# Mutating a minibinder against a Williamsia TY-Chap protein

The target is the TY-Chap C-terminal domain-containing protein from Williamsia.

Target sequence, possibly a single domain: MASRRTGTPRTGTRGISDELEQLLTLSRAQIDRALTDDGARDGLIELSLDEDLELREAAAAALDRGDDEHARAYEQEASAWRHTARLLRGETGSDRSARSRTA

Starting binder sequence: SSPVEKEAEQSIKEFREVKDLNDQTDDPEVKKVFKKFKLSFIILQLNLQSLEEAIESGAPPAEIAELESDVADQIRIFQSLKEQFLKALAESQ

Predicted starting complex, target first:
């Protein structure tokens, strides 16, 4: 909380590209397309949310069999996909204005 | 940087290289192996984190040795799956 005042300190697609690469979910090619093509971005948001759901289901299955190590691994990856989806939607910190602009 | 940090950085670099290759193909067998490879990468990162935390907290030497063995085993699995991925990719082309 204290280390973050507003959205990212970088503006534009370069800063978001670096953040997306650090998550280790999308490829560089996917990131580049998501930042230049709205249709590709929307598809990659859906893909990210689908991966999140699949991994959360895998984590639940791992917990049912007592495999806490794999459950944590699945949950960690699911979180990275949720963060990927949020970055693609522009929901980094206080960046909710993009969704509310329908004027 | 610590040997744990160096291993984490190296494995992240290797993961990114394999992931970029995976995205250039739609072959289902390659995708299937990649999913296993990705899981092995995530477990390796968690093993490295556990080892680092045990070292920092001054855990007993027997516990640290067990965690080091777990990391070594997981590195072998990670490398084996990387090789399986590259073989599947080569066969797909």
């Amino acid at each position: 909380m204290a280390s973050r005042r507003t959205g990212t300190p970088r503006t534009g697609t370069r800063g978001i590209s670096d953040e997306l690469e650090q998550l280790l979910t999308l490829s560089r090619a996917q990131i580049d397309r998501a930042l230049t093509d709205d249709g590709a971005r929307d598809g990659l948001i859906e893909l990210s949310l689908d991966e999140d759901l699949e991994l959360r289901e895998a984590a639940a299955a791992a917990l049912d069999r007592g495999d806490d190590e794999h459950a944590r691994a699945y949950e960690q990856e699911a979180s990275a996909w949720r963060h990927t989806a949020r970055l693609l939607r522009g929901e980094t910190g206080s960046d909710r204005s993009a969704r509310s602009r329908t004027a | 940087s610590s040997p744990v940090e160096k291993e984490a950085e190296q494995s992240i670099k290797e993961f990114r290289e394999v992931k970029d290759l995976n995205d250039q193909t739609d072959d289902p067998e390659v995708k299937k192996v990649f999913k296993k490879f990705k899981l092995s990468f995530i477990i390796l990162q968690l093993n490295l984190q556990s080892l680092e935390e045990a070292i920092e907290s001054g855990a007993p030497p027997a516990e640290i040795a067990e965690l080091e063995s777990d990391v070594a085993d997981q590195i072998r699995i990670f490398q084996s799956l990387k090789e399986q991925f590259l073989k599947a990719l080569a066969e797909s082309q």

Every structure and outcome here is a computed prediction, not a measurement.

## Round 1: L to N at position 46

Were the binder to carry L to N at position 46, how would it fare? Likely far better than the starting design. On the binder's second helix, leucine rests against target R72 and A73. Asparagine keeps the R72 contact and adds a hydrogen bond to target Q76, so an amide may suit this polar spot better. This variant becomes the current lead.

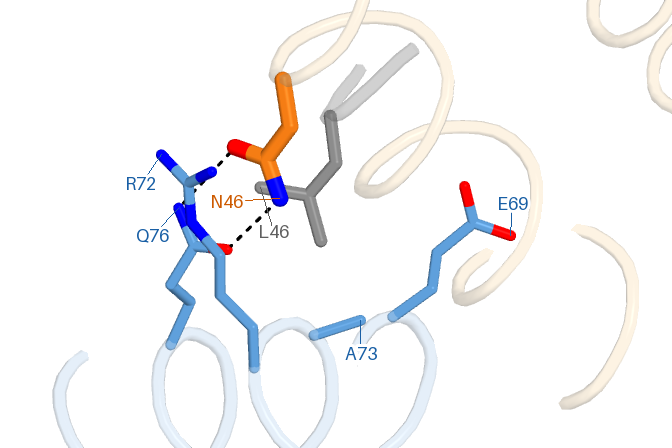
L to N at position 46, with the old side chain gray, the new one orange, and target E69, R72, A73 and Q76 blue. In every panel, a dashed line is a polar contact in that particular model; a bond that most other predictions lack is treated as absent in the text.

## Round 2: I to T at position 42

What happens if we go with I to T at position 42? Predicted binding gets much weaker, so isoleucine stays. It lies on the second helix against target A73, Q76 and E77. Threonine hydrogen-bonds to E77, but binder K38 loses its salt bridge to that glutamate, apparently a poor trade.

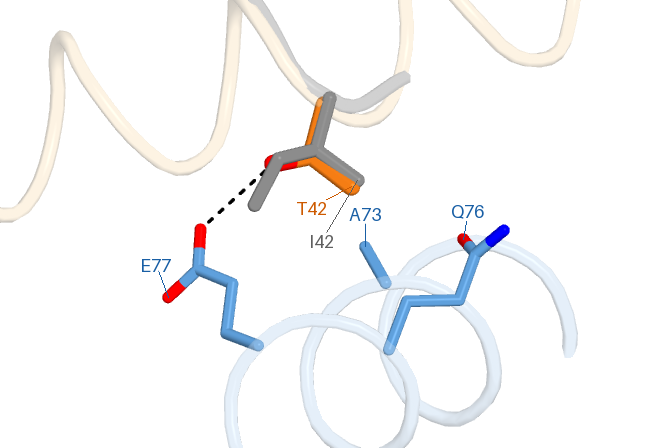
I to T at position 42, beside target A73, Q76 and E77.

## Round 3: I to V at position 42, N to D at position 46

True or false: with I to V at position 42 and N to D at position 46, the binder falls behind the current lead. True, it is predicted to bind far less well, and both are dropped. The complex cannot be modelled reliably, so we cannot trace the loss to either the smaller hydrophobic group or the new negative charge.

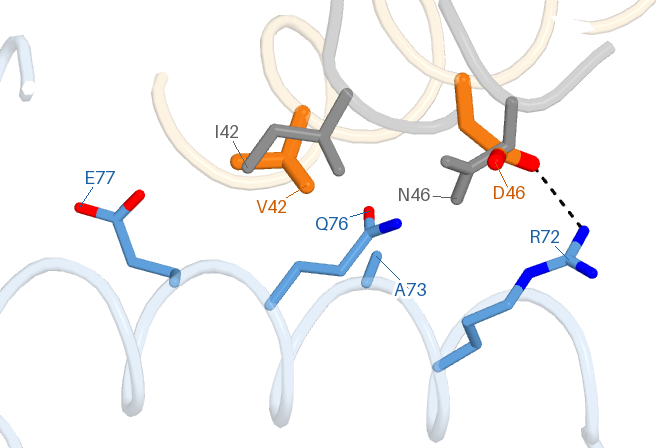
I to V at position 42 and N to D at position 46, with target R72, A73, Q76 and E77.

## Round 4: D to S at position 23

Does D to S at position 23 make the binder less effective? Yes, much less in the prediction, and aspartate remains. It sits on the first helix against target S27, which the shorter serine only grazes. That loss may outweigh gains elsewhere, including a salt bridge from binder K35 to target E54.

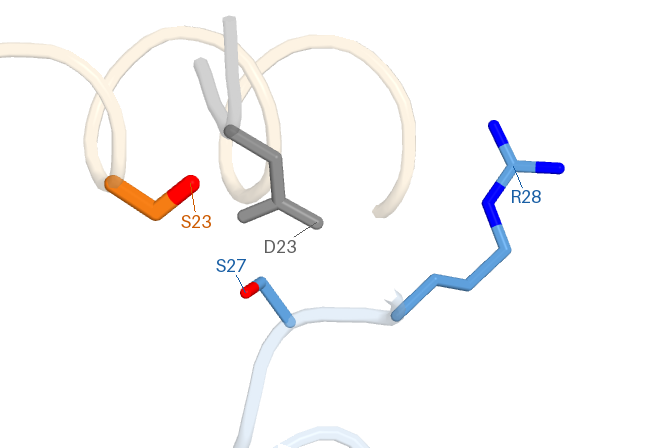
D to S at position 23, near target S27 and R28.

## Round 5: K to N at position 38

Is the variant with K to N at position 38 a stronger binder? No, it is predicted to be far weaker, and we keep lysine. From the second helix, lysine forms a salt bridge with target E77 and a hydrogen bond to the backbone of target L24. Asparagine only hydrogen-bonds to E77, probably lacking the charge and reach to do more.

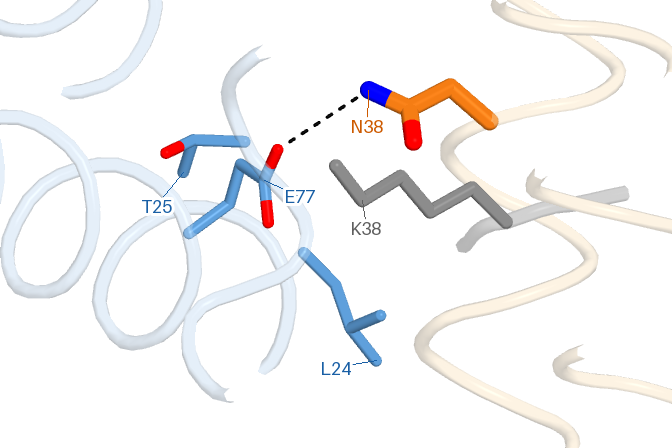
K to N at position 38, with target L24, T25 and E77.

## Round 6: K to A at position 19

How would the binder fare with K to A at position 19? Likely far worse than the current lead, which stands. This first-helix lysine touches L24 in a target loop and hydrogen-bonds to the backbone of target L26. Alanine makes no lasting contact and seems too short to reach the loop.

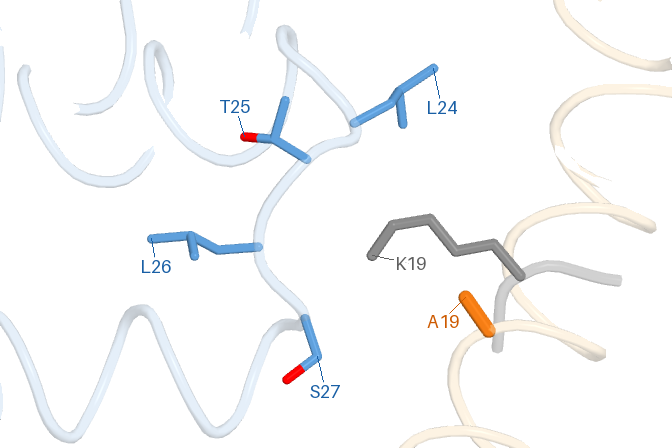
K to A at position 19, with target L24, T25, L26 and S27.

## Round 7: L to V at position 39

What does L to V at position 39 do to binding? It is predicted to improve it, and valine joins the current lead. On the second helix, leucine contacts target H70, A73 and Y74, while valine keeps Y74. Binder K35 also gains a salt bridge to target E54, so perhaps the smaller side chain lets the helix settle more favorably.

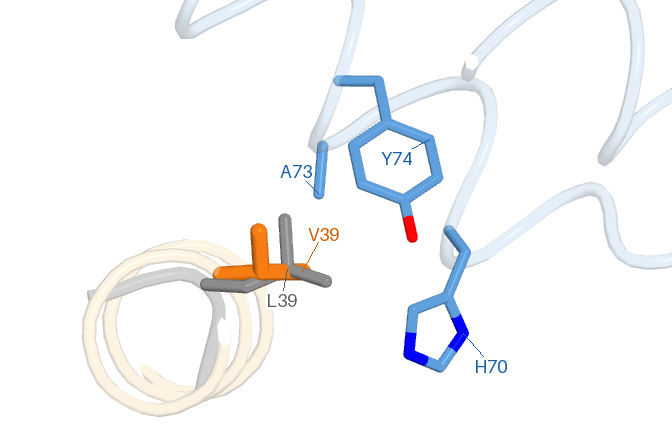
L to V at position 39, beside target H70, A73 and Y74.

## Round 8: I to T at position 42

True or false: with binder V39 in place, I to T at position 42 weakens binding. True, the predicted drop is large, and isoleucine stays. Threonine preserves the contacts with target A73, Q76 and E77 and adds a hydrogen bond to E77, yet binder K38 again loses its salt bridge. The hydroxyl may compete for that glutamate.

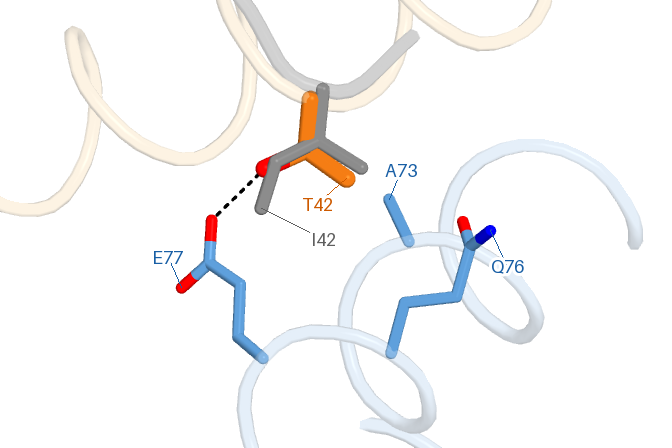
I to T at position 42, with target A73, Q76 and E77.

## Round 9: K to E at position 38, I to V at position 43

Do K to E at position 38 and I to V at position 43 make the binder less effective? Yes, predicted binding falls sharply, and neither is kept. Glutamate replaces the salt bridge to target E77 with a like charge. Further along the second helix, valine keeps target E69 but loses H70 and A73. Repulsion and thinner packing could both contribute.

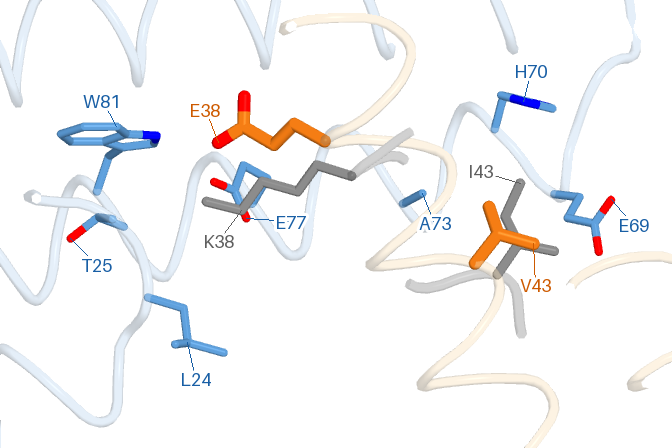
K to E at position 38 and I to V at position 43, with target L24, E69, H70, A73 and E77.

## Round 10: K to R at position 38

Does K to R at position 38 give a stronger binder? No, a far weaker one is predicted, so the current lead holds. Arginine retains the salt bridge to target E77 but lacks lysine's hydrogen bond to the backbone of target L24. In this setting, positive charge alone appears insufficient.

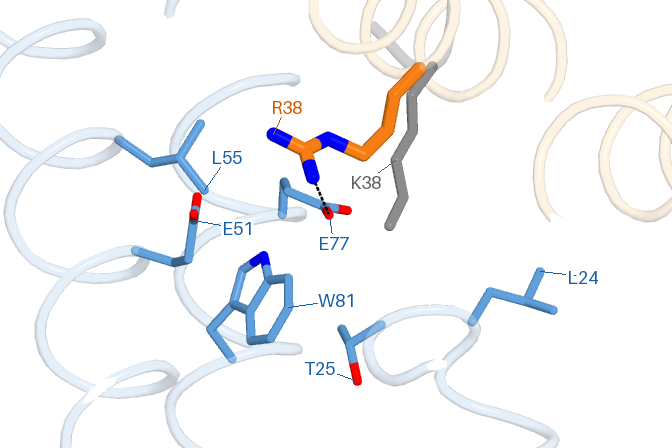
K to R at position 38, with target L24, E51, E77 and W81.

## Round 11: D to Y at position 20, K to H at position 35

Were the binder to carry D to Y at position 20 and K to H at position 35, how would it do? Likely far worse, and both are discarded. At position 20, on the first helix, neither residue steadily touches the target. On the second helix, histidine gives up lysine's salt bridge to target E54 and merely brushes target L55 and Y74. That is a plausible cost, though the mutations are not tested separately.

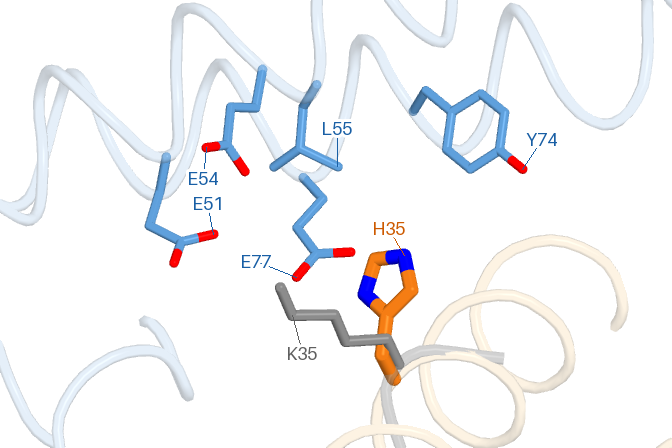
K to H at position 35, near target E54, L55 and Y74.

## Round 12: N to L at position 46

What happens with N to L at position 46? Modelled binding gets much weaker, and asparagine stays. Restoring leucine recovers contact with target A73 but sacrifices the hydrogen bond to target Q76, while binder K38 lets go of the target L24 backbone. This supports our reading of round 1.

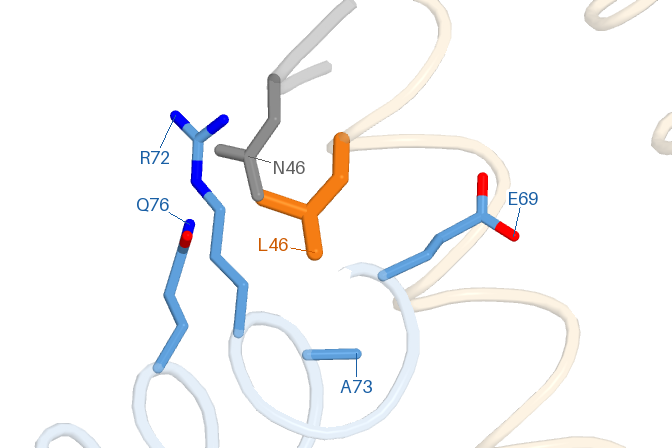
N to L at position 46, beside target R72, A73 and Q76.

## Round 13: K to I at position 19, K to R at position 38

True or false: with K to I at position 19 and K to R at position 38, the binder no longer binds as well. False, it is predicted to bind better, and both enter the current lead. Isoleucine gives up lysine's backbone hydrogen bond and nestles against target L24 and S27, while arginine bridges target E51 and E77. Along the first helix, binder I12 now meets target L24, and binder D20 and D23 hydrogen-bond to the target's R28 backbone and S27, respectively.

Arginine alone does poorly in round 10, so isoleucine may shift the fit in a way that suits it. Isoleucine is not tested without arginine.

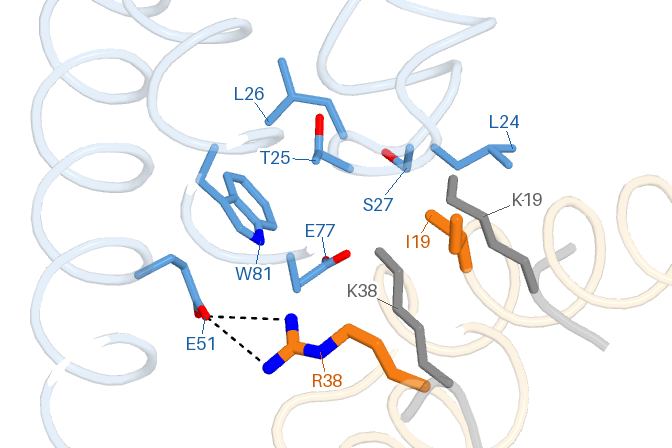
K to I at position 19 and K to R at position 38, with target L24, S27, E51 and E77.

## Round 14: R to D at position 38

Does R to D at position 38 render the binder less effective? Yes, it is expected to be far less effective, and arginine remains. No dependable binding arrangement emerges, but an acid replacing the partner of target E51 and E77 would plausibly repel both.

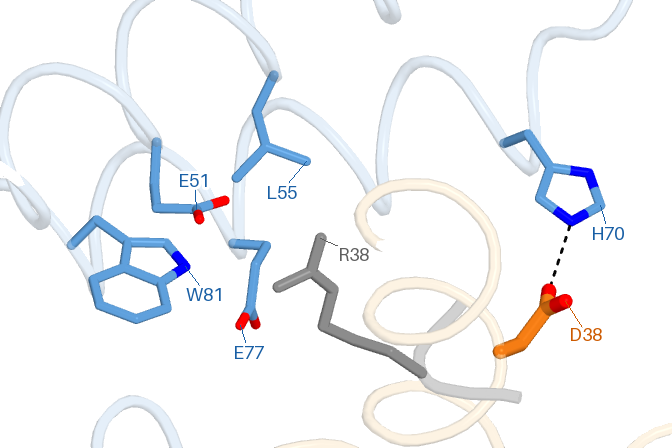
R to D at position 38, with target E51, E77 and W81.

## Round 15: R to Y at position 16

Is the variant with R to Y at position 16 stronger? No, its computed binding is far weaker, so we set it aside. This first-helix arginine leans on target L24, and tyrosine touches target E21 and R28 as well. The wider contact does not explain the decline.

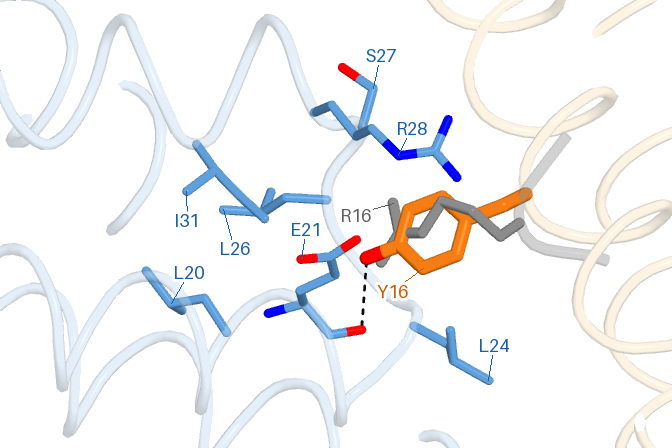
R to Y at position 16, near target E21, L24 and R28.

## Round 16: I to T at position 12, D to T at position 23

How would I to T at position 12 and D to T at position 23 fare against the current lead? Likely worse, and neither carries forward. Binder T12 still touches target L24, though it is less hydrophobic. Binder T23 keeps target Q30 but loses S27, and binder D20 loses its hydrogen bond to the target R28 backbone. Either mutation could be responsible.

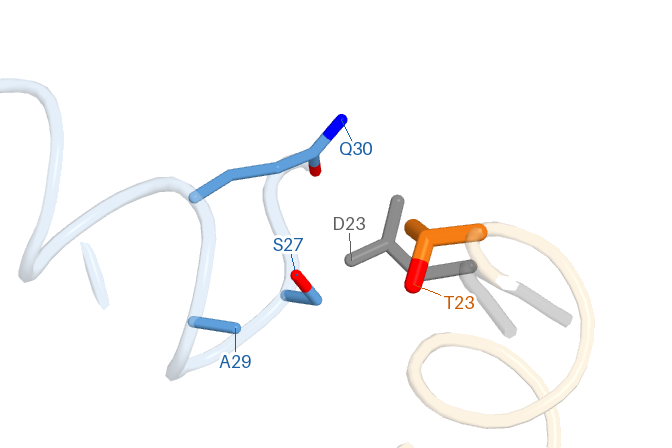
D to T at position 23, beside target S27, A29 and Q30.

## Round 17: R to L at position 16

What happens if we go with R to L at position 16? Predicted binding weakens greatly, and arginine stays. Leucine also contacts target L24, but binder I19 no longer does. Since tyrosine fares badly too, arginine's charge or flexibility may matter in ways the contacts do not show.

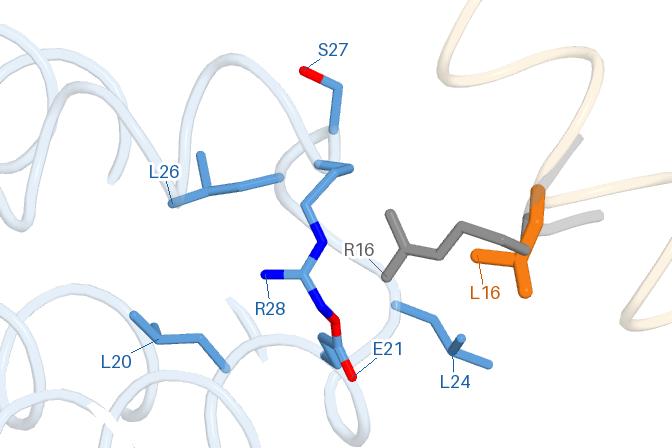
R to L at position 16, with target E21, L24 and R28.

## The resulting design

The best design overall comes from round 13 and is predicted to bind far better than the start. It carries K to I at position 19, K to R at position 38, L to V at position 39 and L to N at position 46.

Final sequence: SSPVEKEAEQSIKEFREVIDLNDQTDDPEVKKVFKKFRVSFIILQNNLQSLEEAIESGAPPAEIAELESDVADQIRIFQSLKEQFLKALAESQ

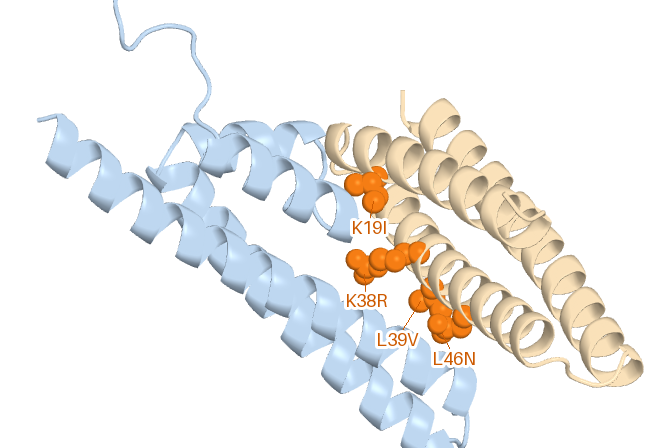
The final complex, with the target pale blue, the binder pale orange and the side chains that differ from the start as orange spheres.

## What does this target want from a binder?

On the binder's first helix, the predictions favor mostly hydrophobic cover for target L24, supplied by I12, F15, R16 and I19 with help from second-helix F41. Binder D20 and D23 add polar links to target R28 and S27.

On the second helix, they favor positive side chains facing the target's acids: binder K35 for E54, and binder R38, when paired with I19, for E51 and E77. Hydrophobic binder V39, I42 and I43 cover the target helix from E69 to E77, with valine preferred to leucine at 39, and the amide of binder N46 meets target Q76.

The predictions argue against an acid or asparagine at binder position 38, threonine at 42, leucine at 46, very short side chains at 19 or 23, and tyrosine or leucine at 16.